# Fitting a nanobody to a helical site on a YfhH family protein

A tryptophan, with its broad aromatic ring, is the landmark of this site on a YfhH family protein from Salibacterium aidingense. It sits on a helix lined with charged and polar residues, near a leucine-rich patch. The binder is a nanobody of 114 residues. Every structure and effect described here is a prediction, with no binding measurements behind it.

Target sequence: MKKKYSQMTEQELWEELADVNEKSKKAEQLGNPSEFAVYEQKRIMAEAYLLNPDDFMSGQRYSLKQEAGTFFVKYYNGVFAWGYREQSDKLEALPISLLGSITPSSI

Starting nanobody: QVQLVESGGGLVQAEGSLRLSCLVSGDISDDDLMGWYRQAPGKQREFVARILGRSSTRYADSVRGRFTISKDNSKKTLYLQMGSLQPEDTAVYYCRLLSPNDYWGQGTQVTVSS

Residues are numbered sequentially along each chain, without an antibody numbering scheme. Each mutant is compared with the parent, the best design up to that point.

At the start, the binder's Leu33, Tyr37, Phe47, Arg50 and Arg96 surround the tryptophan, target Trp14. Binder loop CDR2 reaches target Glu10, Leu50 and Leu51, while CDR3 follows the helix from Trp14 to Lys25.

## The helix around Trp14

The first mutant, Pro100Asp, scores about level with the parent and is not kept. Binder Pro100 packs against target Asn21 and hydrogen-bonds to it through the backbone. Aspartate only grazes Asn21 and Lys25, but binder Ser99 now makes a backbone bond to Asn21, which may offset the loss.

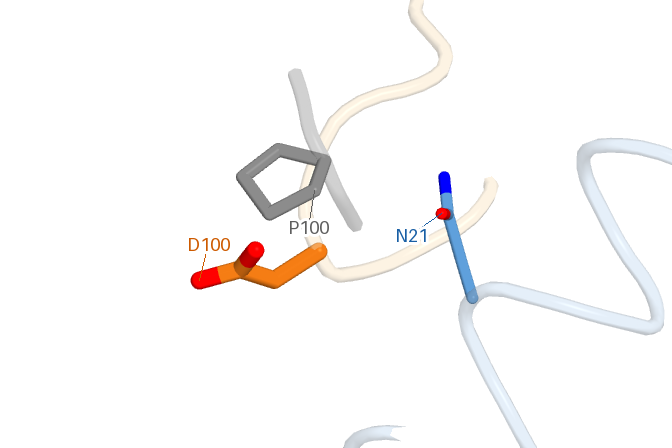
Pro100Asp beside target Asn21, with the old side chain in gray, the new one in orange and target residues in blue. Throughout, dashed lines are the polar contacts of just the one model drawn; the text counts only contacts that most of the models share.

Ser55Asp + Arg96Lys is predicted to diminish binding greatly, and the mutant has no reliable pose. In the parent, binder Ser55 lies at the fringe of target Asp55, while binder Arg96 packs on Trp14 and forms a salt bridge with Glu15. The new aspartate could repel the target's, and lysine lacks arginine's flat guanidinium group for lying against a ring. Either mutation could be responsible.

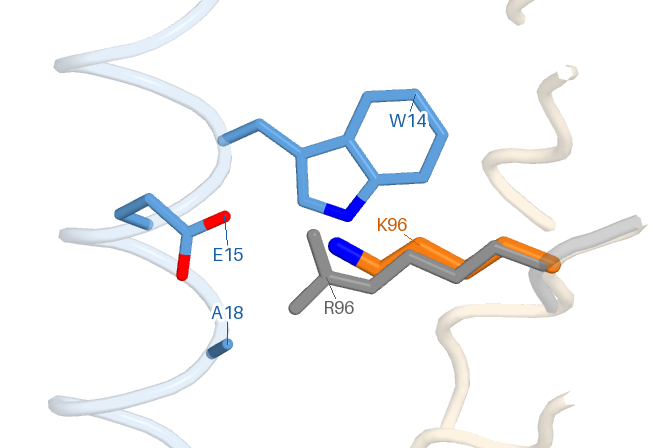
Arg96Lys, laid onto the parent's pose, with target Trp14, Glu15 and Ala18.

With Gly35Ile, the modelled interface deteriorates sharply. Binder Gly35, in CDR1, lies just within reach of target Trp14, and the isoleucine mutant finds no convincing placement. A branched side chain probably takes up room that the ring or its binder neighbours need.

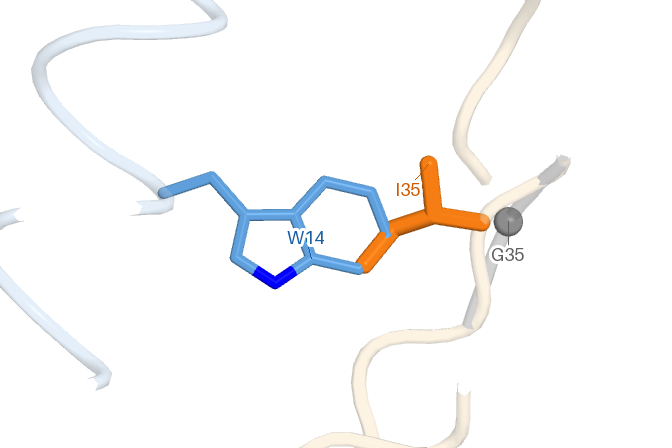
Gly35Ile, laid onto the parent's pose, beside target Trp14.

Asp102Asn scores below the parent. Binder Asp102 only brushes target Ala18, yet replacing its carboxylate with an amide leaves the pose uncertain. So light a contact does not explain the result, although the charge might help organize CDR3.

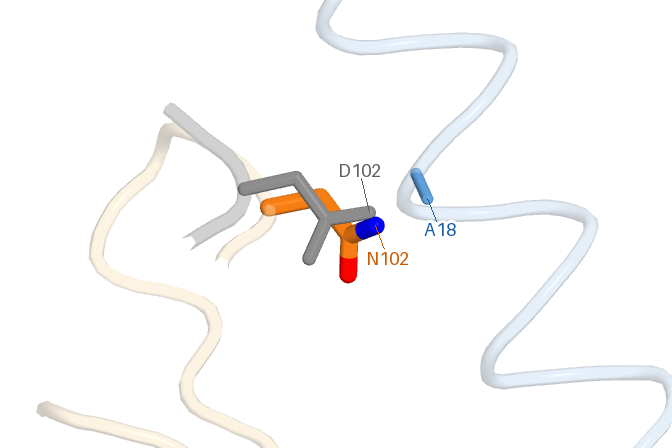
Asp102Asn near target Ala18.

## CDR2 near the target's Leu50 and Asp55

Ser55Lys leaves predicted binding essentially unchanged, so the parent stays. Like serine, lysine hardly meets target Asp55, and no salt bridge forms. Elsewhere, binder Asp102 comes close to the similarly charged target Glu15. Placing a positive residue near an acid does not ensure that they pair.

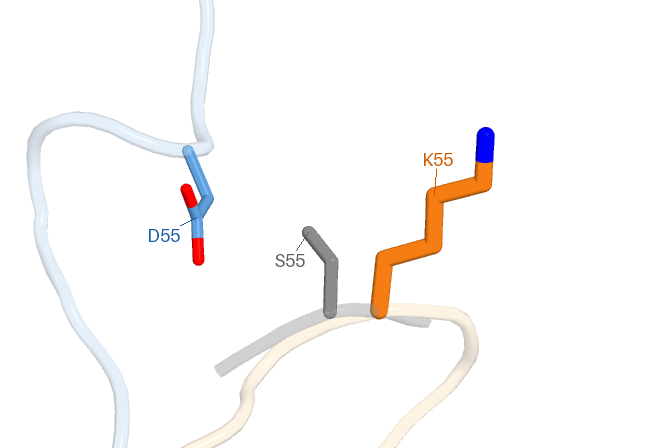
Ser55Lys near target Asp55.

The modelled interface deteriorates with Ser56Leu. Binder Ser56 hydrogen-bonds to the backbone of target Leu50, which a leucine side chain cannot do, and the mutant's pose is doubtful. Despite the target leucines nearby, this position seems to suit a polar group.

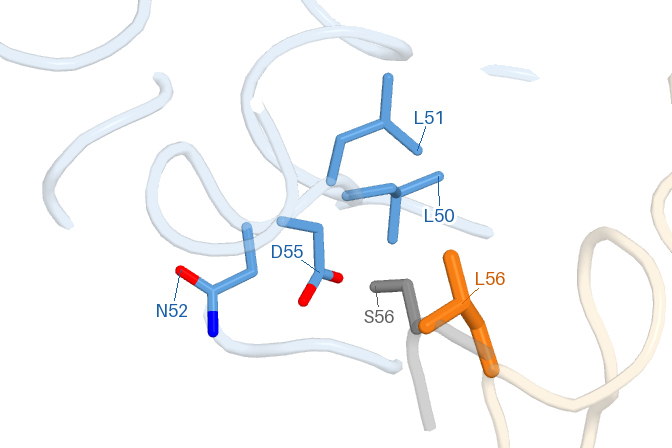
Ser56Leu with target Leu50, Leu51, Asn52 and Asp55.

Arg50Lys scores far below the parent. Binder Arg50 packs against target Glu10, Trp14 and Leu50, forms a salt bridge with Glu10 and hydrogen-bonds to the Leu50 backbone. Lysine keeps the charge but yields no dependable pose, which suggests that shape and hydrogen-bond geometry matter more here than charge alone.

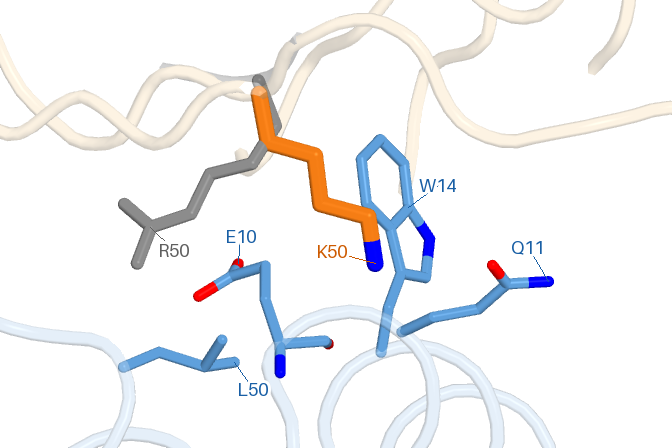
Arg50Lys, laid onto the parent's pose, among target Glu10, Gln11, Trp14 and Leu50.

## From Lys25 to the leucine patch

Pro100Arg is predicted to boost binding greatly and becomes the new parent. Binder position 100 exchanges its contacts with target Asn21 for a backbone hydrogen bond to Lys25, one helical turn farther along. Binder Leu33 gains packing on target Leu50, Leu98 on Trp14, and Phe47 gains a backbone bond to Gln11. In return, binder Phe47 loses its packing on Trp14, and Arg50 its packing on Leu50.

Removing proline's constraint is probably not the whole explanation, since aspartate did so without benefit. In later models that carry Arg100, it also packs on target Lys25 and forms a salt bridge with Glu28, so its length and charge may contribute.

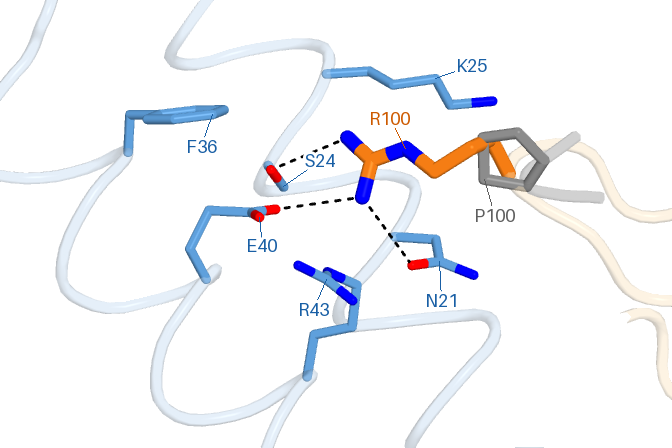
Pro100Arg with target Asn21, Ser24, Lys25, Phe36, Glu40 and Arg43.

Arg96Met causes a steep fall in predicted binding, with no trustworthy pose. Methionine could in principle pack on target Trp14 as binder Arg96 does, but it cannot form the salt bridge with Glu15. This single mutation shows that the position is sensitive in its own right, and it seems to need more than a long hydrophobic side chain.

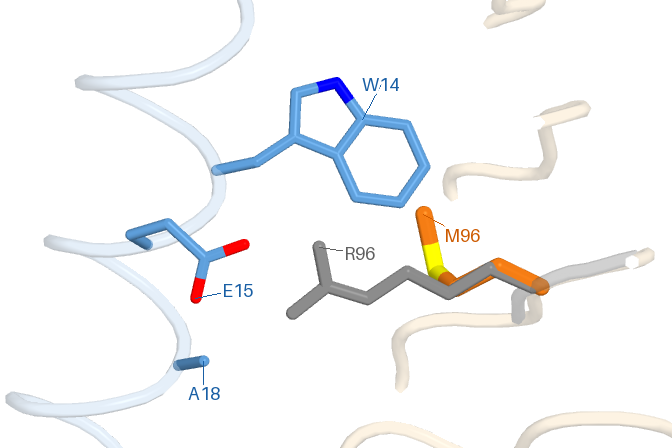
Arg96Met, laid onto the parent's pose, with target Trp14, Glu15 and Ala18.

Leu33Glu also scores far below the parent. Binder Leu33 rests against both target Trp14 and Leu50, whereas the glutamate mutant cannot be placed with confidence. Burying a carboxylate between these nonpolar side chains is likely to be costly, especially with target Glu10 nearby.

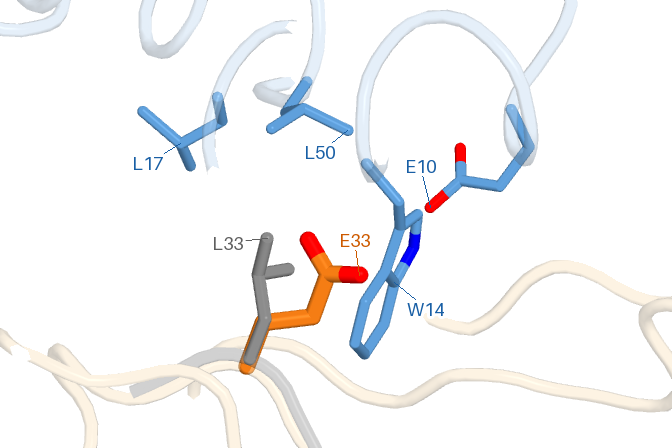
Leu33Glu, laid onto the parent's pose, among target Glu10, Trp14, Leu17 and Leu50.

With Met34Ile + Ser56Asn, the modelled interface improves, and both mutations pass into the parent. Binder residue 34 has only marginal contact with target Trp14 before and after. Binder Ser56, which by now merely skims target Asp55, gives way to an asparagine lying loosely along Leu50, Leu51, Asn52 and Asp55. These faint contacts do not explain the gain, and neither mutation can be credited separately.

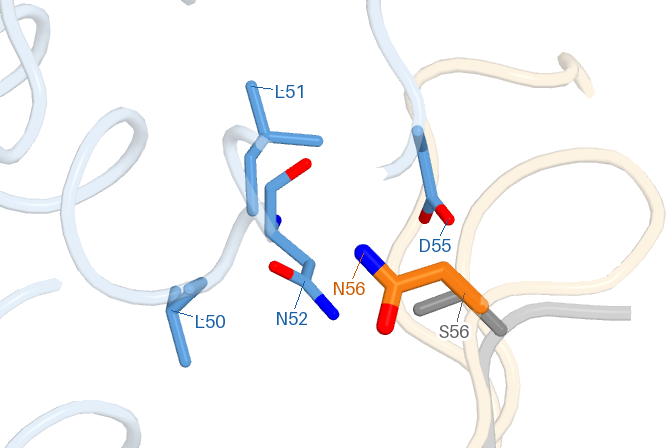
Ser56Asn with target Leu50, Leu51, Asn52 and Asp55.

## The tip of CDR3 at Lys25

Asn101Tyr makes no appreciable difference to predicted binding and is set aside. Binder Asn101 hydrogen-bonds to target Lys25, whereas tyrosine packs against it. Lysine has a hydrocarbon stem as well as a charged tip, so the two kinds of contact may be of similar value.

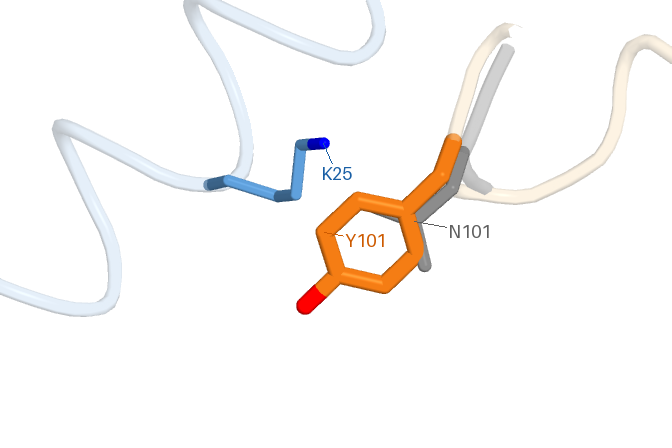
Asn101Tyr beside target Lys25.

Asn101Lys is predicted to diminish binding severely. The hydrogen bond to target Lys25 gives way to a glancing contact, plausibly because the two positive charges repel. Binder Arg100 also loses its backbone bond to Lys25, and farther off, Phe47 stops packing on target Gln11 and Arg58 on Glu10.

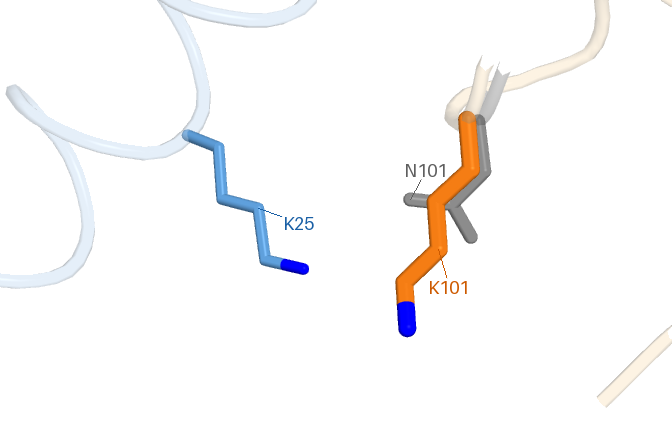
Asn101Lys beside target Lys25.

Asp31Ala + Arg100Gly scores far below the parent. Binder Asp31 forms a salt bridge with target Lys65, while alanine keeps no steady contact. Glycine gives up Arg100's backbone bond and packing with Lys25 and its salt bridge with Glu28. Binder Leu33 and Arg58 lose contacts too, and new ones from Asn56 to target Asp55 and from Asp102 to Ala18 do not compensate. Each mutation removes a charge pair, so their shares of the loss are unknown.

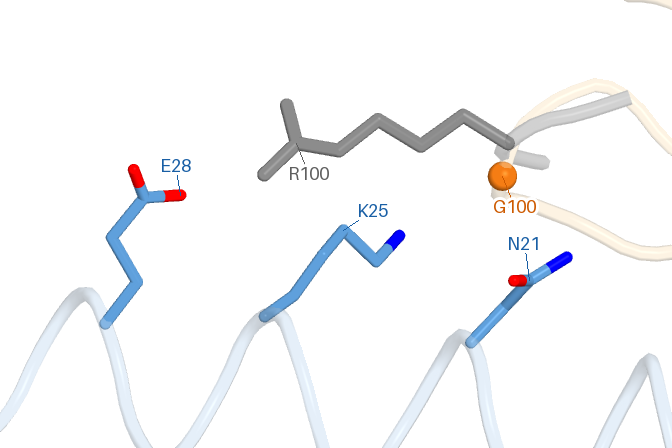
Arg100Gly with target Asn21, Lys25 and Glu28.

## The CDR2 and CDR3 flanks of the site

Under Arg50Thr + Asn56Thr, the modelled interface deteriorates markedly. Binder Thr50 still packs on target Trp14 but lacks arginine's salt bridge with Glu10 and its bond to the Leu50 backbone. Binder Thr56 engages more than asparagine did, packing on target Leu51 and hydrogen-bonding to Asp55, while Arg58 loses its packing on Leu50. The contacts point toward the short side chain at position 50, though the pair does not isolate it.

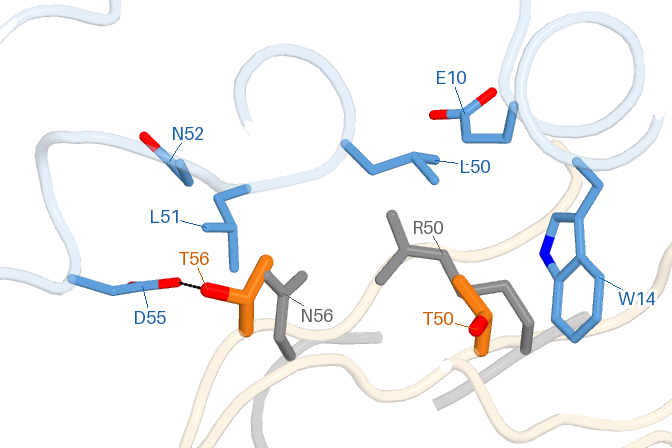
Arg50Thr + Asn56Thr with target Glu10, Trp14, Leu50, Leu51, Asn52 and Asp55.

Asn101Gly brings a large drop in predicted binding. With no side chain, binder residue 101 loses the hydrogen bond to target Lys25 and scarcely reaches it. Binder Asn56 gains contacts with Leu51 and Asp55, but Leu33, Phe47 and Arg58 each lose some. Taken with the tyrosine and lysine mutants, this suggests that position 101 needs to engage Lys25, whether by hydrogen bonding or by packing.

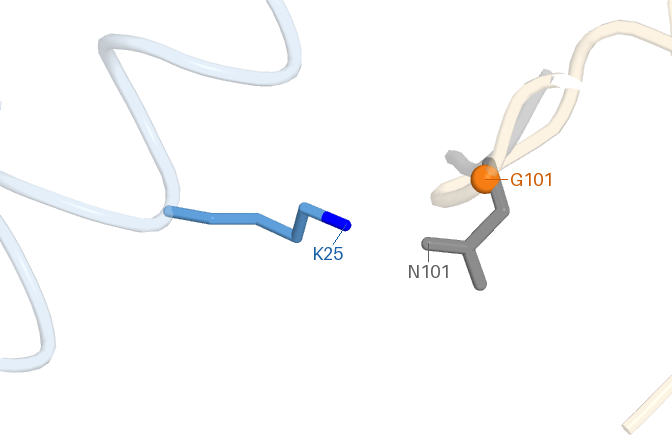
Asn101Gly beside target Lys25.

Ile34Met + Arg100Tyr scores well below the parent, by a large margin. The restored binder Met34 is as marginal to target Trp14 as isoleucine. Tyr100 retains packing on Lys25 but loses the backbone bond and the Glu28 salt bridge, and binder Leu33 and Arg58 again shed contacts. The loss of arginine is a plausible cause, although an effect of residue 34 cannot be excluded.

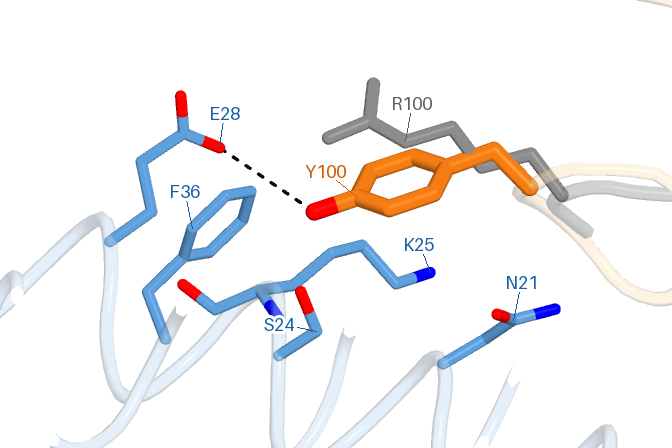
Arg100Tyr with target Asn21, Ser24, Lys25, Glu28 and Phe36.

Arg50His is predicted to boost binding, and it joins the parent. Binder His50 gives up the salt bridge with target Glu10, which binder Arg58 still pairs with. It keeps the Trp14 packing and the bond to the Leu50 backbone, and adds a hydrogen bond to Trp14 and packing on Leu50. Nearby, binder Leu52 gains packing on target Glu47, while Asn56 packs on Leu51 and bonds to the Asn52 backbone. Histidine and arginine share a flat, hydrogen-bonding group that lysine and threonine lack, and the more compact histidine may let CDR2 settle closer.

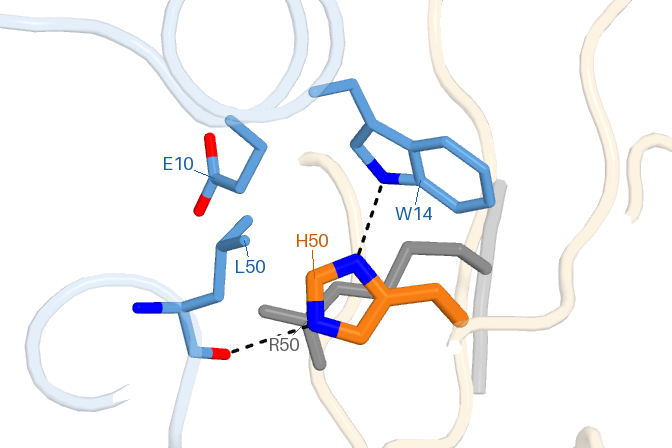
Arg50His with target Glu10, Trp14 and Leu50.

Asn56Arg + Arg58Thr is predicted to diminish binding substantially and is not kept. Binder Arg56 packs on target Leu51 and Phe56 but loses asparagine's hydrogen bonds to Asp55 and the Asn52 backbone. Binder Thr58 retains only packing on Glu10, without arginine's salt bridge, its packing on Leu51 and Asn52, or its bonds to the Tyr49 and Leu51 backbones. Both mutations strip polar contacts, so either may contribute.

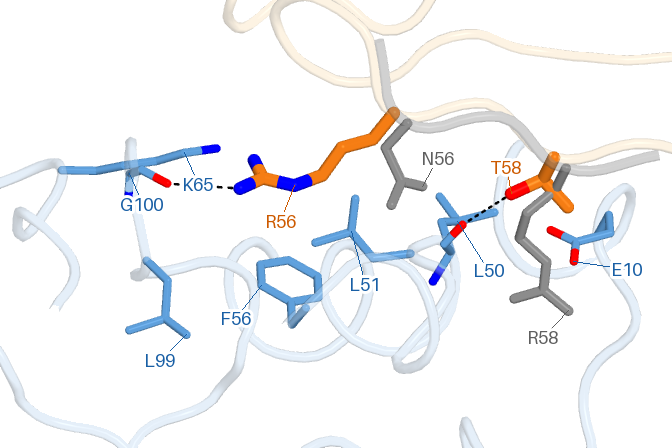
Asn56Arg + Arg58Thr with target Glu10, Leu50, Leu51, Phe56, Lys65, Leu99 and Gly100.

## What the target wants from a binder

The best design carries Met34Ile + Arg50His + Ser56Asn + Pro100Arg. It scores far above the starting nanobody, and its interface is predicted with confidence.

Final nanobody: QVQLVESGGGLVQAEGSLRLSCLVSGDISDDDLIGWYRQAPGKQREFVAHILGRSNTRYADSVRGRFTISKDNSKKTLYLQMGSLQPEDTAVYYCRLLSRNDYWGQGTQVTVSS

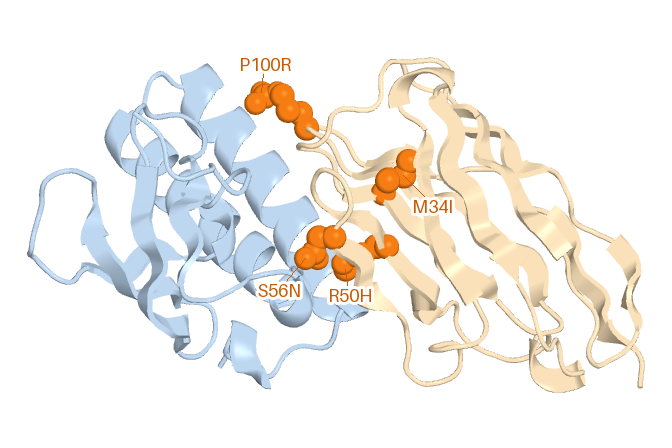
The final complex, with the target in pale blue, the binder in pale orange and the side chains that differ from the start as orange spheres.

The predictions favor a close-fitting pocket for target Trp14, built from binder Leu33, Tyr37, Phe47, His50, Arg96 and Leu98. Position 33 suits a nonpolar side chain, and position 35 appears to need the space glycine leaves. Position 50 prefers a flat group that hydrogen-bonds to the target's Leu50 backbone, with histidine ahead of arginine. Arginine at 96 both covers the ring and pairs with Glu15.

On the CDR2 side, the models favor a modest polar residue such as asparagine at binder position 56, together with an Arg58 that pairs with target Glu10 and bonds to the Tyr49 and Leu51 backbones. In CDR3, they favor arginine at 100, reaching target Lys25 and Glu28, asparagine or tyrosine at 101 to engage Lys25, and aspartate retained at 102.

The predictions argue against an acid at binder position 33, bulk at 35, lysine at 50, leucine at 56, methionine at 96, and lysine or glycine at 101. Although the site is rich in acids, positive charge appears to help only where the side chain also has the shape and reach to meet its partner.